User: How does a binder get a grip on a surface that mixes charged and oily groups? This site spreads across strands and loops, with two arginines and a glutamate among leucine, methionine, cysteine, tyrosine, proline and several small residues. The target is an Ig-like domain repeat protein from Chloroflexota, possibly just one domain of it, and the binder is a nanobody.

Target: MARVTRRGDKSNRPEVRHAPGSIRVSRKPVRSVRITSPVDGSAVERFATAVRGAANPGDTLKLKCSGIESVKCRVKSDGSWAMPDIDLAPGAHEITVENLDHPGTAAMVRIFVSEIPAISVISPMAGETVEAKHIEVTGKASPGRLVCLRLGRKTLTERAGESGSFRFTDVELPAWGDQKLMLYYAEAPSQGNVDISVRWPGLDLPALVDPVTRSPLKPGADIVRCSNCYTYCYRSTWVRVGKCPRCDVSGDYWTRTAPIFHTPRANLRM

Starting nanobody: QVQLQESGGGLVQAGGSLRLSCAASGNISSDEEMGWYRQAPGKEREFVAAIFAGDITAYADSVKGRFTISRDNAKNTVYLQMNSLKPEDTAVYYCASNYREYWGQGTQVTVSS

Predicted starting complex, target first:
């Protein structure tokens, strides 16, 4: 009686052997190599997902593609395999996957790798003057990718949806003046990135004086801006006078200005 | 001002593991991006991993599933757990903050075949 398994075979399963008059141990057929993703003829972005497929369980596969060193993987017990670490330059590629344990079996796909699409900011527009310290930032990016927004020392993240749309609902500008919004892909921060500038026309408090008290407007004070003439004053001044001290519009026709703190000039553009 | 110091590099055989640490001097907030980059001889510095507010993470495709970035805000330290190391992971690994505004000095990782 022939017993199970005796060879340099890398399979975890018993092997079949035959000779005249011997008992044959049946084995499942060797599964051929298949590439299930990416699909032949498809286009993928440079973030390209893994090369995946099916093959004979337990076997060692070798991926070959021009422009990269060959990559090996082992097929799982369920017959699946994946090579998630493939980084291909933009352009056309031919990917071949060979089974090293069963020579002469292979699969091939041709794909086109596209450059990472530039992030497009829809709102605010570049150069836009924004009215508040807290703004919304919307745009389009590669679908499903994690989009980063850096502003000063803070970095926010949002995942682009299936349509590529992203939305940062509460972006706090760090200072008045021109503020640079840096947007980039978390996984490829030097590709497809965009910088835009917006302007928040906050206050130069040393130059501003309450028109009634004639006192300078102090950092952190409760300051309001007339919605009609844009004059700044202490809220206490407006309450006491009952109207804008400059244009005489009455009532509470003002907006509460976010606290504005002058920082050293080196920080104005951060 | 932030100063970053990497540690934990060294020589390891393929298939092995290393854990890199990046200690930051000065206060870094949980809102700041921290990340790891690497530079192999004759190649440009490349992105490896980043961690963001809410412990959201991102990885280069070449390391996804093998490397894990984490941080301990109480210790002001960011970690890179590197498993299943390959010879192509051989590089100087740099810690970076605020979208590469501040850099550490780097720590060498060498993976022998």

Advisor: Covering nonpolar groups is generally favorable, but burying a charge or a hydroxyl is costly unless it gains a partner, so a binder has to manage both together. All structures and binding effects here are inferred by computation, not observed in experiments. Numbering runs sequentially along each chain and follows no antibody scheme.

The starting nanobody is the current lead, although it has no reliable predicted placement on the target.

User: What happens with isoleucine in place of the binder's Ser29, in CDR1?

Advisor: The mutant comes out behind in the prediction. A small hydroxyl side chain becomes a branched, oily one, but neither version docks convincingly, so no contact can account for the difference.

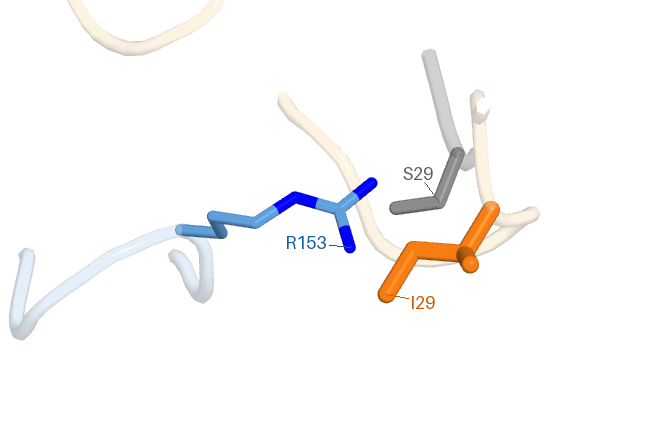
Isoleucine in place of Ser29 is shown with target Arg153, with the old side chain gray, the new one orange and target residues blue. Each close-up shows one of several predicted models, with close polar atoms joined by dashes; some don't hold up in repeat predictions, and the text doesn't count them.

User: What about tyrosine in place of Asp31 in CDR1, together with aspartate in place of Tyr99 in CDR3?

Advisor: Predicted binding is weaker. The pair effectively trades an acid and an aromatic ring between two loops. The placement remains uncertain, and the loss cannot be assigned to either mutation alone.

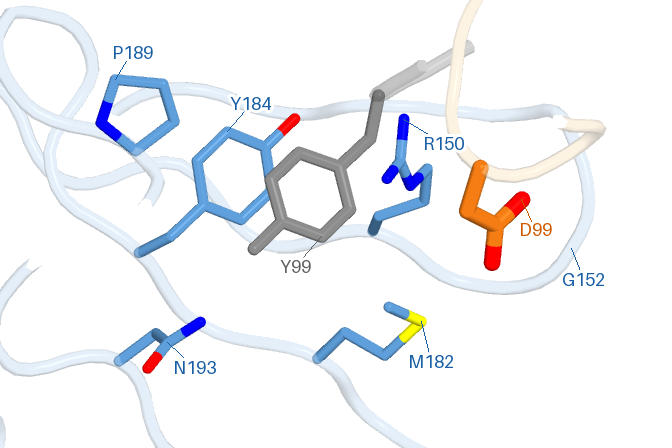
Aspartate in place of Tyr99 is shown with target residues including Arg150, Met182, Tyr184 and Pro189.

User: And glutamine in place of Ile28, in CDR1?

Advisor: This is a poorer predicted binder. Glutamine offers hydrogen bonding where isoleucine offers only hydrocarbon, but there is no dependable model of either one meeting the target.

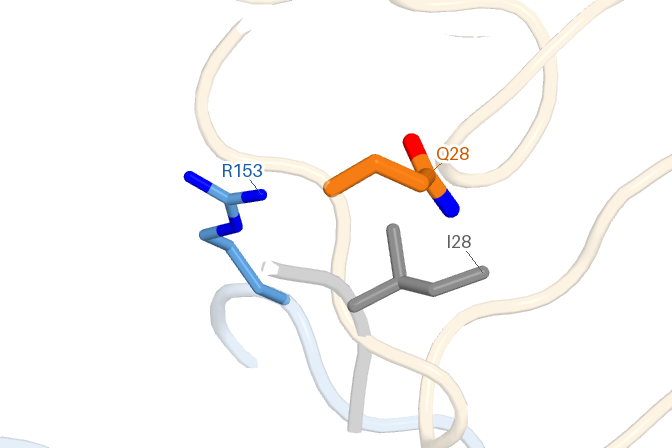
Glutamine in place of Ile28 is shown with target Arg153.

User: In CDR2, how does isoleucine in place of Phe52 fare?

Advisor: It falls behind the current lead in the prediction. The position stays hydrophobic but loses its flat ring. Shape may matter here, though the docking is too uncertain to show how.

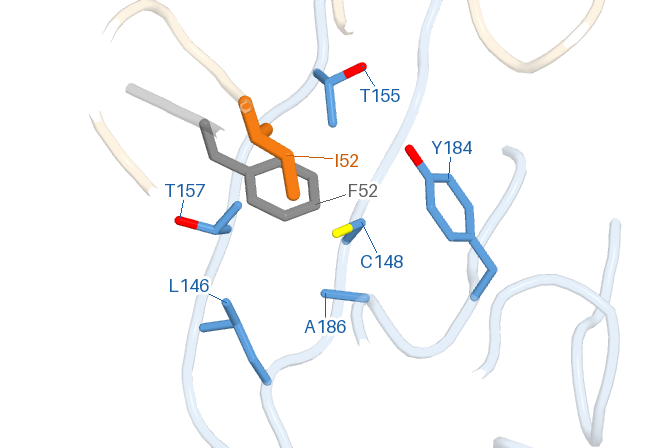
Isoleucine in place of Phe52 is shown with target Leu146, Cys148, Thr155, Thr157, Tyr184 and Ala186.

User: What about tyrosine in place of Phe52?

Advisor: That also gives weaker predicted binding. Tyrosine keeps the ring and adds a hydroxyl, so an aromatic side chain alone seems insufficient. The nanobody still lacks a well-defined position on the target.

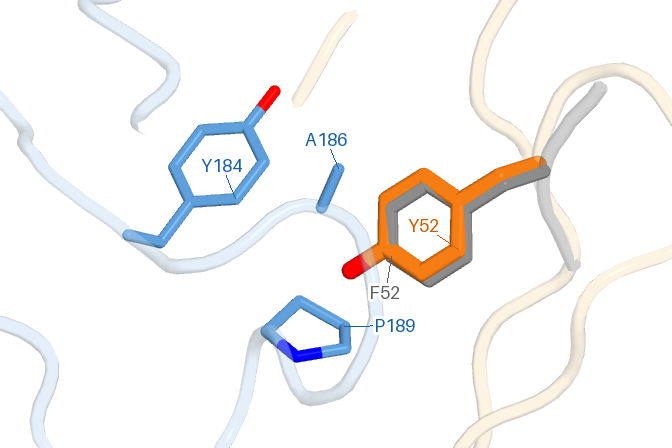
Tyrosine in place of Phe52 is shown with target Tyr184, Ala186 and Pro189, with the old binder overlaid on the new pose.

User: What does leucine in place of Asp31 do?

Advisor: It makes a poorer predicted binder. CDR1 gives up a negative charge for a nonpolar group, with no trustworthy contacts before or after to explain the result.

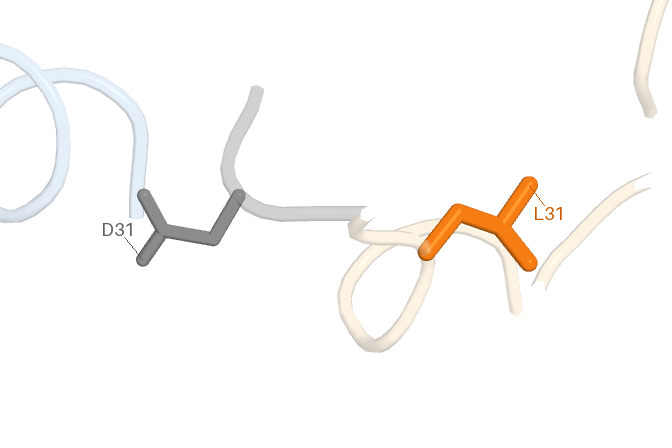
Leucine in place of Asp31 is shown with the old binder overlaid on the new pose and no target residue near enough to draw.

User: And asparagine in place of Phe52?

Advisor: The prediction puts it behind. A small polar amide replaces a broad hydrophobic ring, and the placement stays unresolved. Phenylalanine is thus preferred to aliphatic, hydroxyl-bearing and amide alternatives, perhaps for its combination of flatness and oiliness.

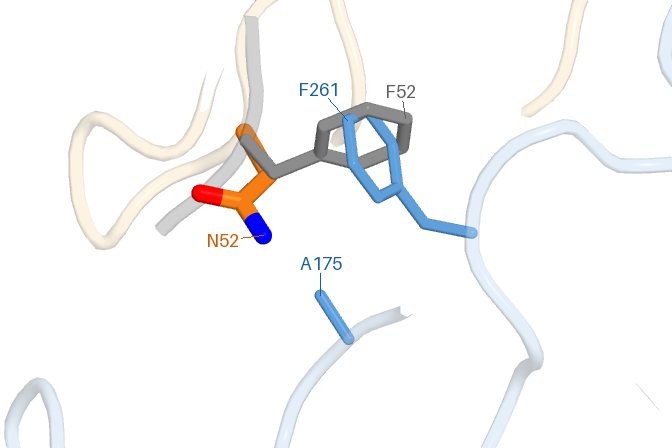
Asparagine in place of Phe52 is shown with target Ala175 and Phe261, with the old binder overlaid on the new pose.

User: In CDR3, what comes of isoleucine in place of Asn98?

Advisor: Predicted binding weakens. Isoleucine removes the amide and branches close to the backbone, which generally restricts a loop. Without a credible complex, it is unclear whether either effect is responsible.

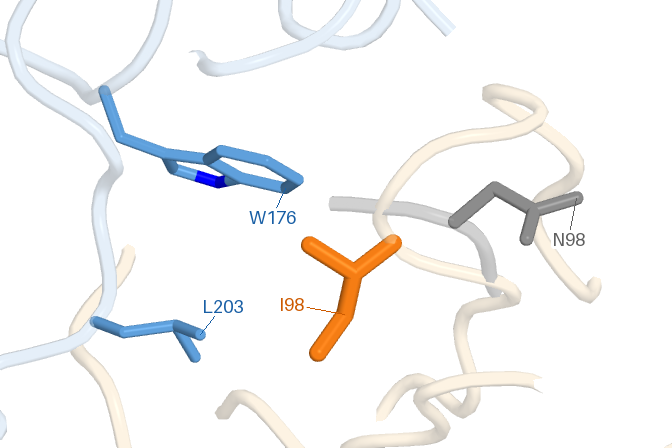
Isoleucine in place of Asn98 is shown with target Trp176 and Leu203, with the old binder overlaid on the new pose.

User: How about tryptophan in place of Glu32, in CDR1?

Advisor: This mutant comes out behind in the prediction. It exchanges a carboxylate for a bulky ring. Losing an acid could matter against a site bearing arginines, but neither design is placed well enough to confirm that.

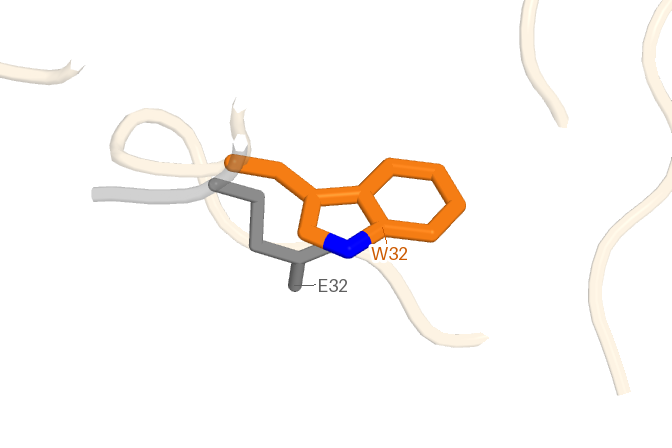
Tryptophan in place of Glu32 is shown with the old binder overlaid on the new pose and no target residue within drawing range.

User: And asparagine in place of Asp31?

Advisor: It is a poorer predicted binder than the current lead. Asparagine keeps roughly the shape of aspartate without its charge. Since leucine also loses here, the charge may be useful, although no reliable contact supports the idea.

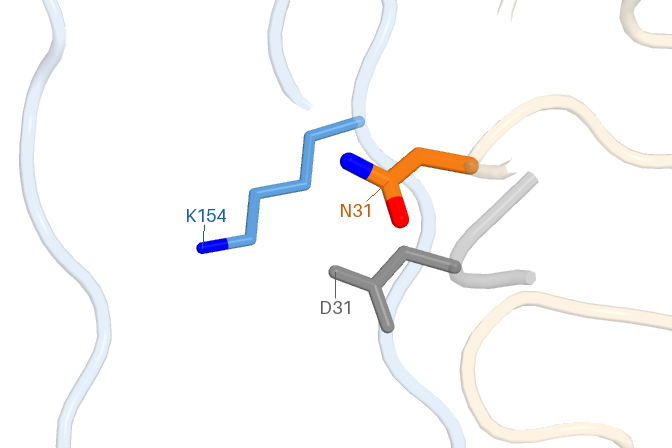
Asparagine in place of Asp31 is shown with target Lys154.

User: What about tyrosine in place of Asp31, combined with aspartate in place of Phe52?

Advisor: Together they give weaker predicted binding. Net charge is preserved while an acid moves from CDR1 to CDR2. The docking is again uncertain, and the two effects cannot be separated. The starting sequence remains the current lead.

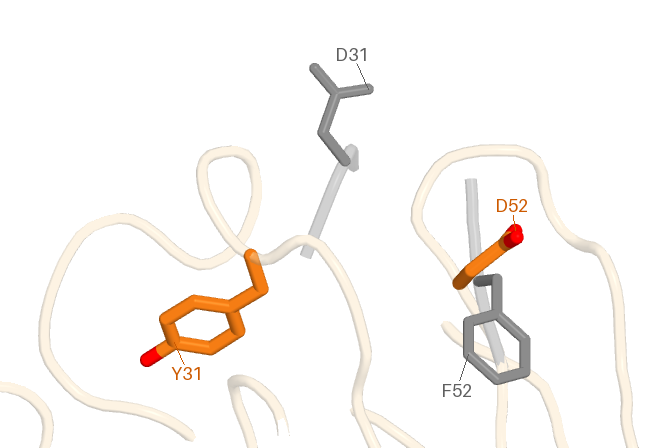
Aspartate in place of Phe52 and tyrosine in place of Asp31 are shown with the old binder overlaid on the new pose and no target residue close enough to include.

User: What happens with glycine in place of Asn98?

Advisor: It comes out ahead in the prediction and becomes the current lead. The nanobody now has a credible placement, with Gly98 just grazing the target's Arg150. So light a touch is unlikely to explain the gain by itself. Because neither asparagine nor isoleucine yields a settled complex, a plausible inference is that removing the side chain gives CDR3 room or flexibility to approach the target.

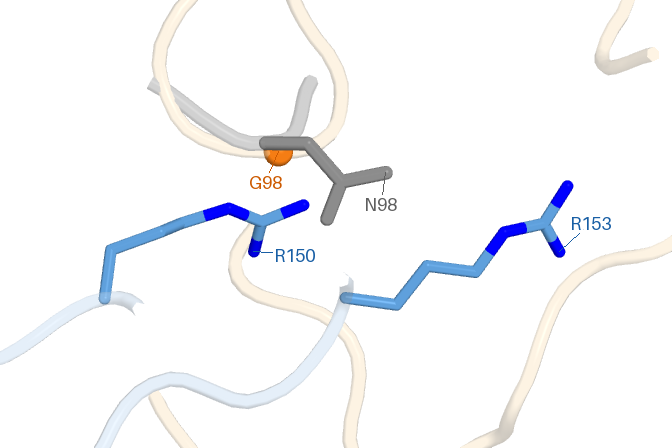
Glycine in place of Asn98 is shown with target Arg150 and Arg153.

User: With Gly98 carried forward, how does isoleucine in place of Ser29 do?

Advisor: Predicted binding is weaker, so the mutation is not kept. Ser29 has no consistent contact with the target, yet with isoleucine the whole placement becomes uncertain again. No lost serine contact explains this, and the effect may be indirect, through the shape of CDR1.

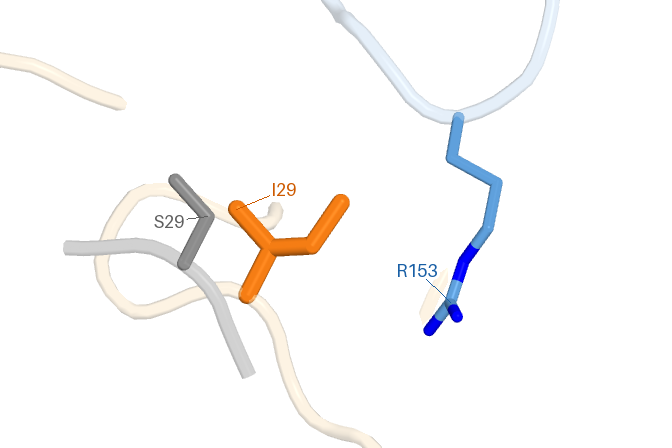
Isoleucine in place of Ser29 is shown in the Gly98 background with target Arg153.

User: What about histidine in place of Tyr99?

Advisor: This is a far better predicted binder, and it takes over as the current lead. Tyr99 lies against the target's Arg150, Met182 and Tyr184 and hydrogen bonds to the backbone of its Pro189. His99 keeps only the packing against Arg150 and Tyr184.

The contacts therefore don't explain the large gain. One possibility is that a smaller ring fits more comfortably against the flat arginine and tyrosine groups. Aspartate, which has no ring, appears here only in a losing double mutant, so it says little about that idea.

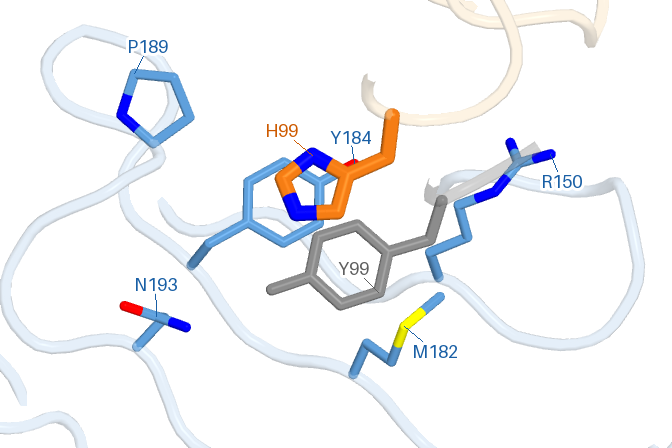
Histidine in place of Tyr99 is shown with target Arg150, Met182, Tyr184, Pro189 and Asn193.

User: On top of Gly98 and His99, what about isoleucine in place of Ser29, with lysine in place of Arg100 in CDR3?

Advisor: Predicted binding is stronger, and both mutations enter the current lead. Where Ser29 has no lasting contact, Ile29 rests against the target's Arg153, whose hydrocarbon stem can suit an oily neighbor. Lys100 keeps the positive charge but only brushes the target's Ser190, to which Arg100 hydrogen bonds. The binder's framework residue Tyr37 also loses its packing against target Pro189.

The new packing may outweigh those losses, but neither mutation can take the credit alone. Ile29 loses in both earlier backgrounds, so any benefit from it seems to depend on His99, Lys100 or both.

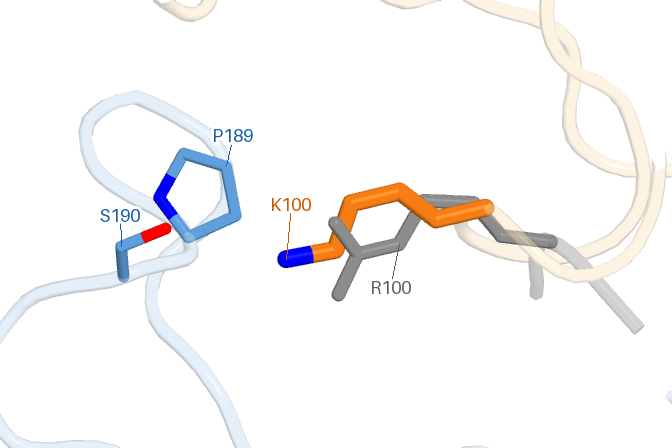
Lysine in place of Arg100 is shown with target Pro189 and Ser190.

User: Which design is best overall?

Advisor: The one carrying Ile29, Gly98, His99 and Lys100. It is a far better predicted binder than the starting nanobody, and its interface is modelled with confidence.

Its sequence: QVQLQESGGGLVQAGGSLRLSCAASGNIISDEEMGWYRQAPGKEREFVAAIFAGDITAYADSVKGRFTISRDNAKNTVYLQMNSLKPEDTAVYYCASGHKEYWGQGTQVTVSS

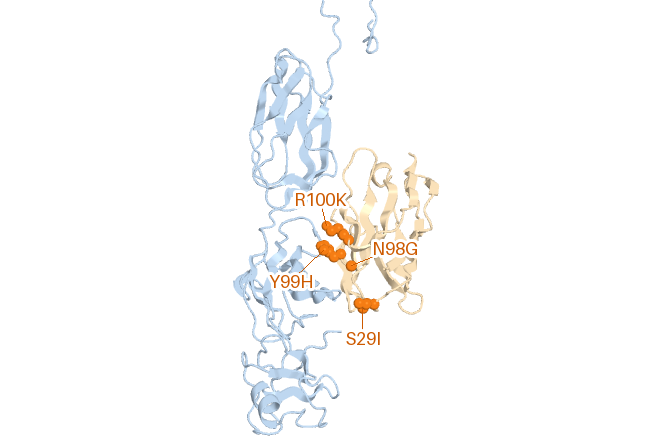
The whole final complex is shown with the target pale blue, the binder pale orange and the side chains that differ from the start as orange spheres.

User: So what does this target want from a binder?

Advisor: The predictions favor acids and close packing around the target's two arginines. The binder's Glu32 forms salt bridges with Arg150 and Arg153, and its Glu101 forms another with Arg150. The backbones of binder Gly98 and Asn27 hydrogen bond to Arg150 and Arg153 respectively. A compact ring at binder position 99 lies against Arg150 and Tyr184, while Ile29 adds nonpolar contact with Arg153.

On the neighboring strands, binder Glu33 packs against and hydrogen bonds to the target's Thr155 and Tyr184, and binder Phe52 covers Cys148, Thr155, Thr157 and Ala186. Along the target's loop, binder Ala58 meets Ala186 and Glu187, and framework Phe47 meets Glu187 and Pro189. Glu33, Phe47, Ala58, Asn27 and Glu101 are never varied, so their roles rest on the modelled structure alone.

The predictions argue against asparagine or isoleucine at binder position 98, tyrosine at 99 when histidine is an option, and isoleucine at 29 without the accompanying CDR3 mutations. They also discourage replacing Ile28, Asp31, Glu32 or Phe52, though those comparisons involve uncertain placements. Above all, they favor glycine followed by histidine in CDR3, with acidic side chains facing the arginines and a nonpolar ring over the adjoining strands.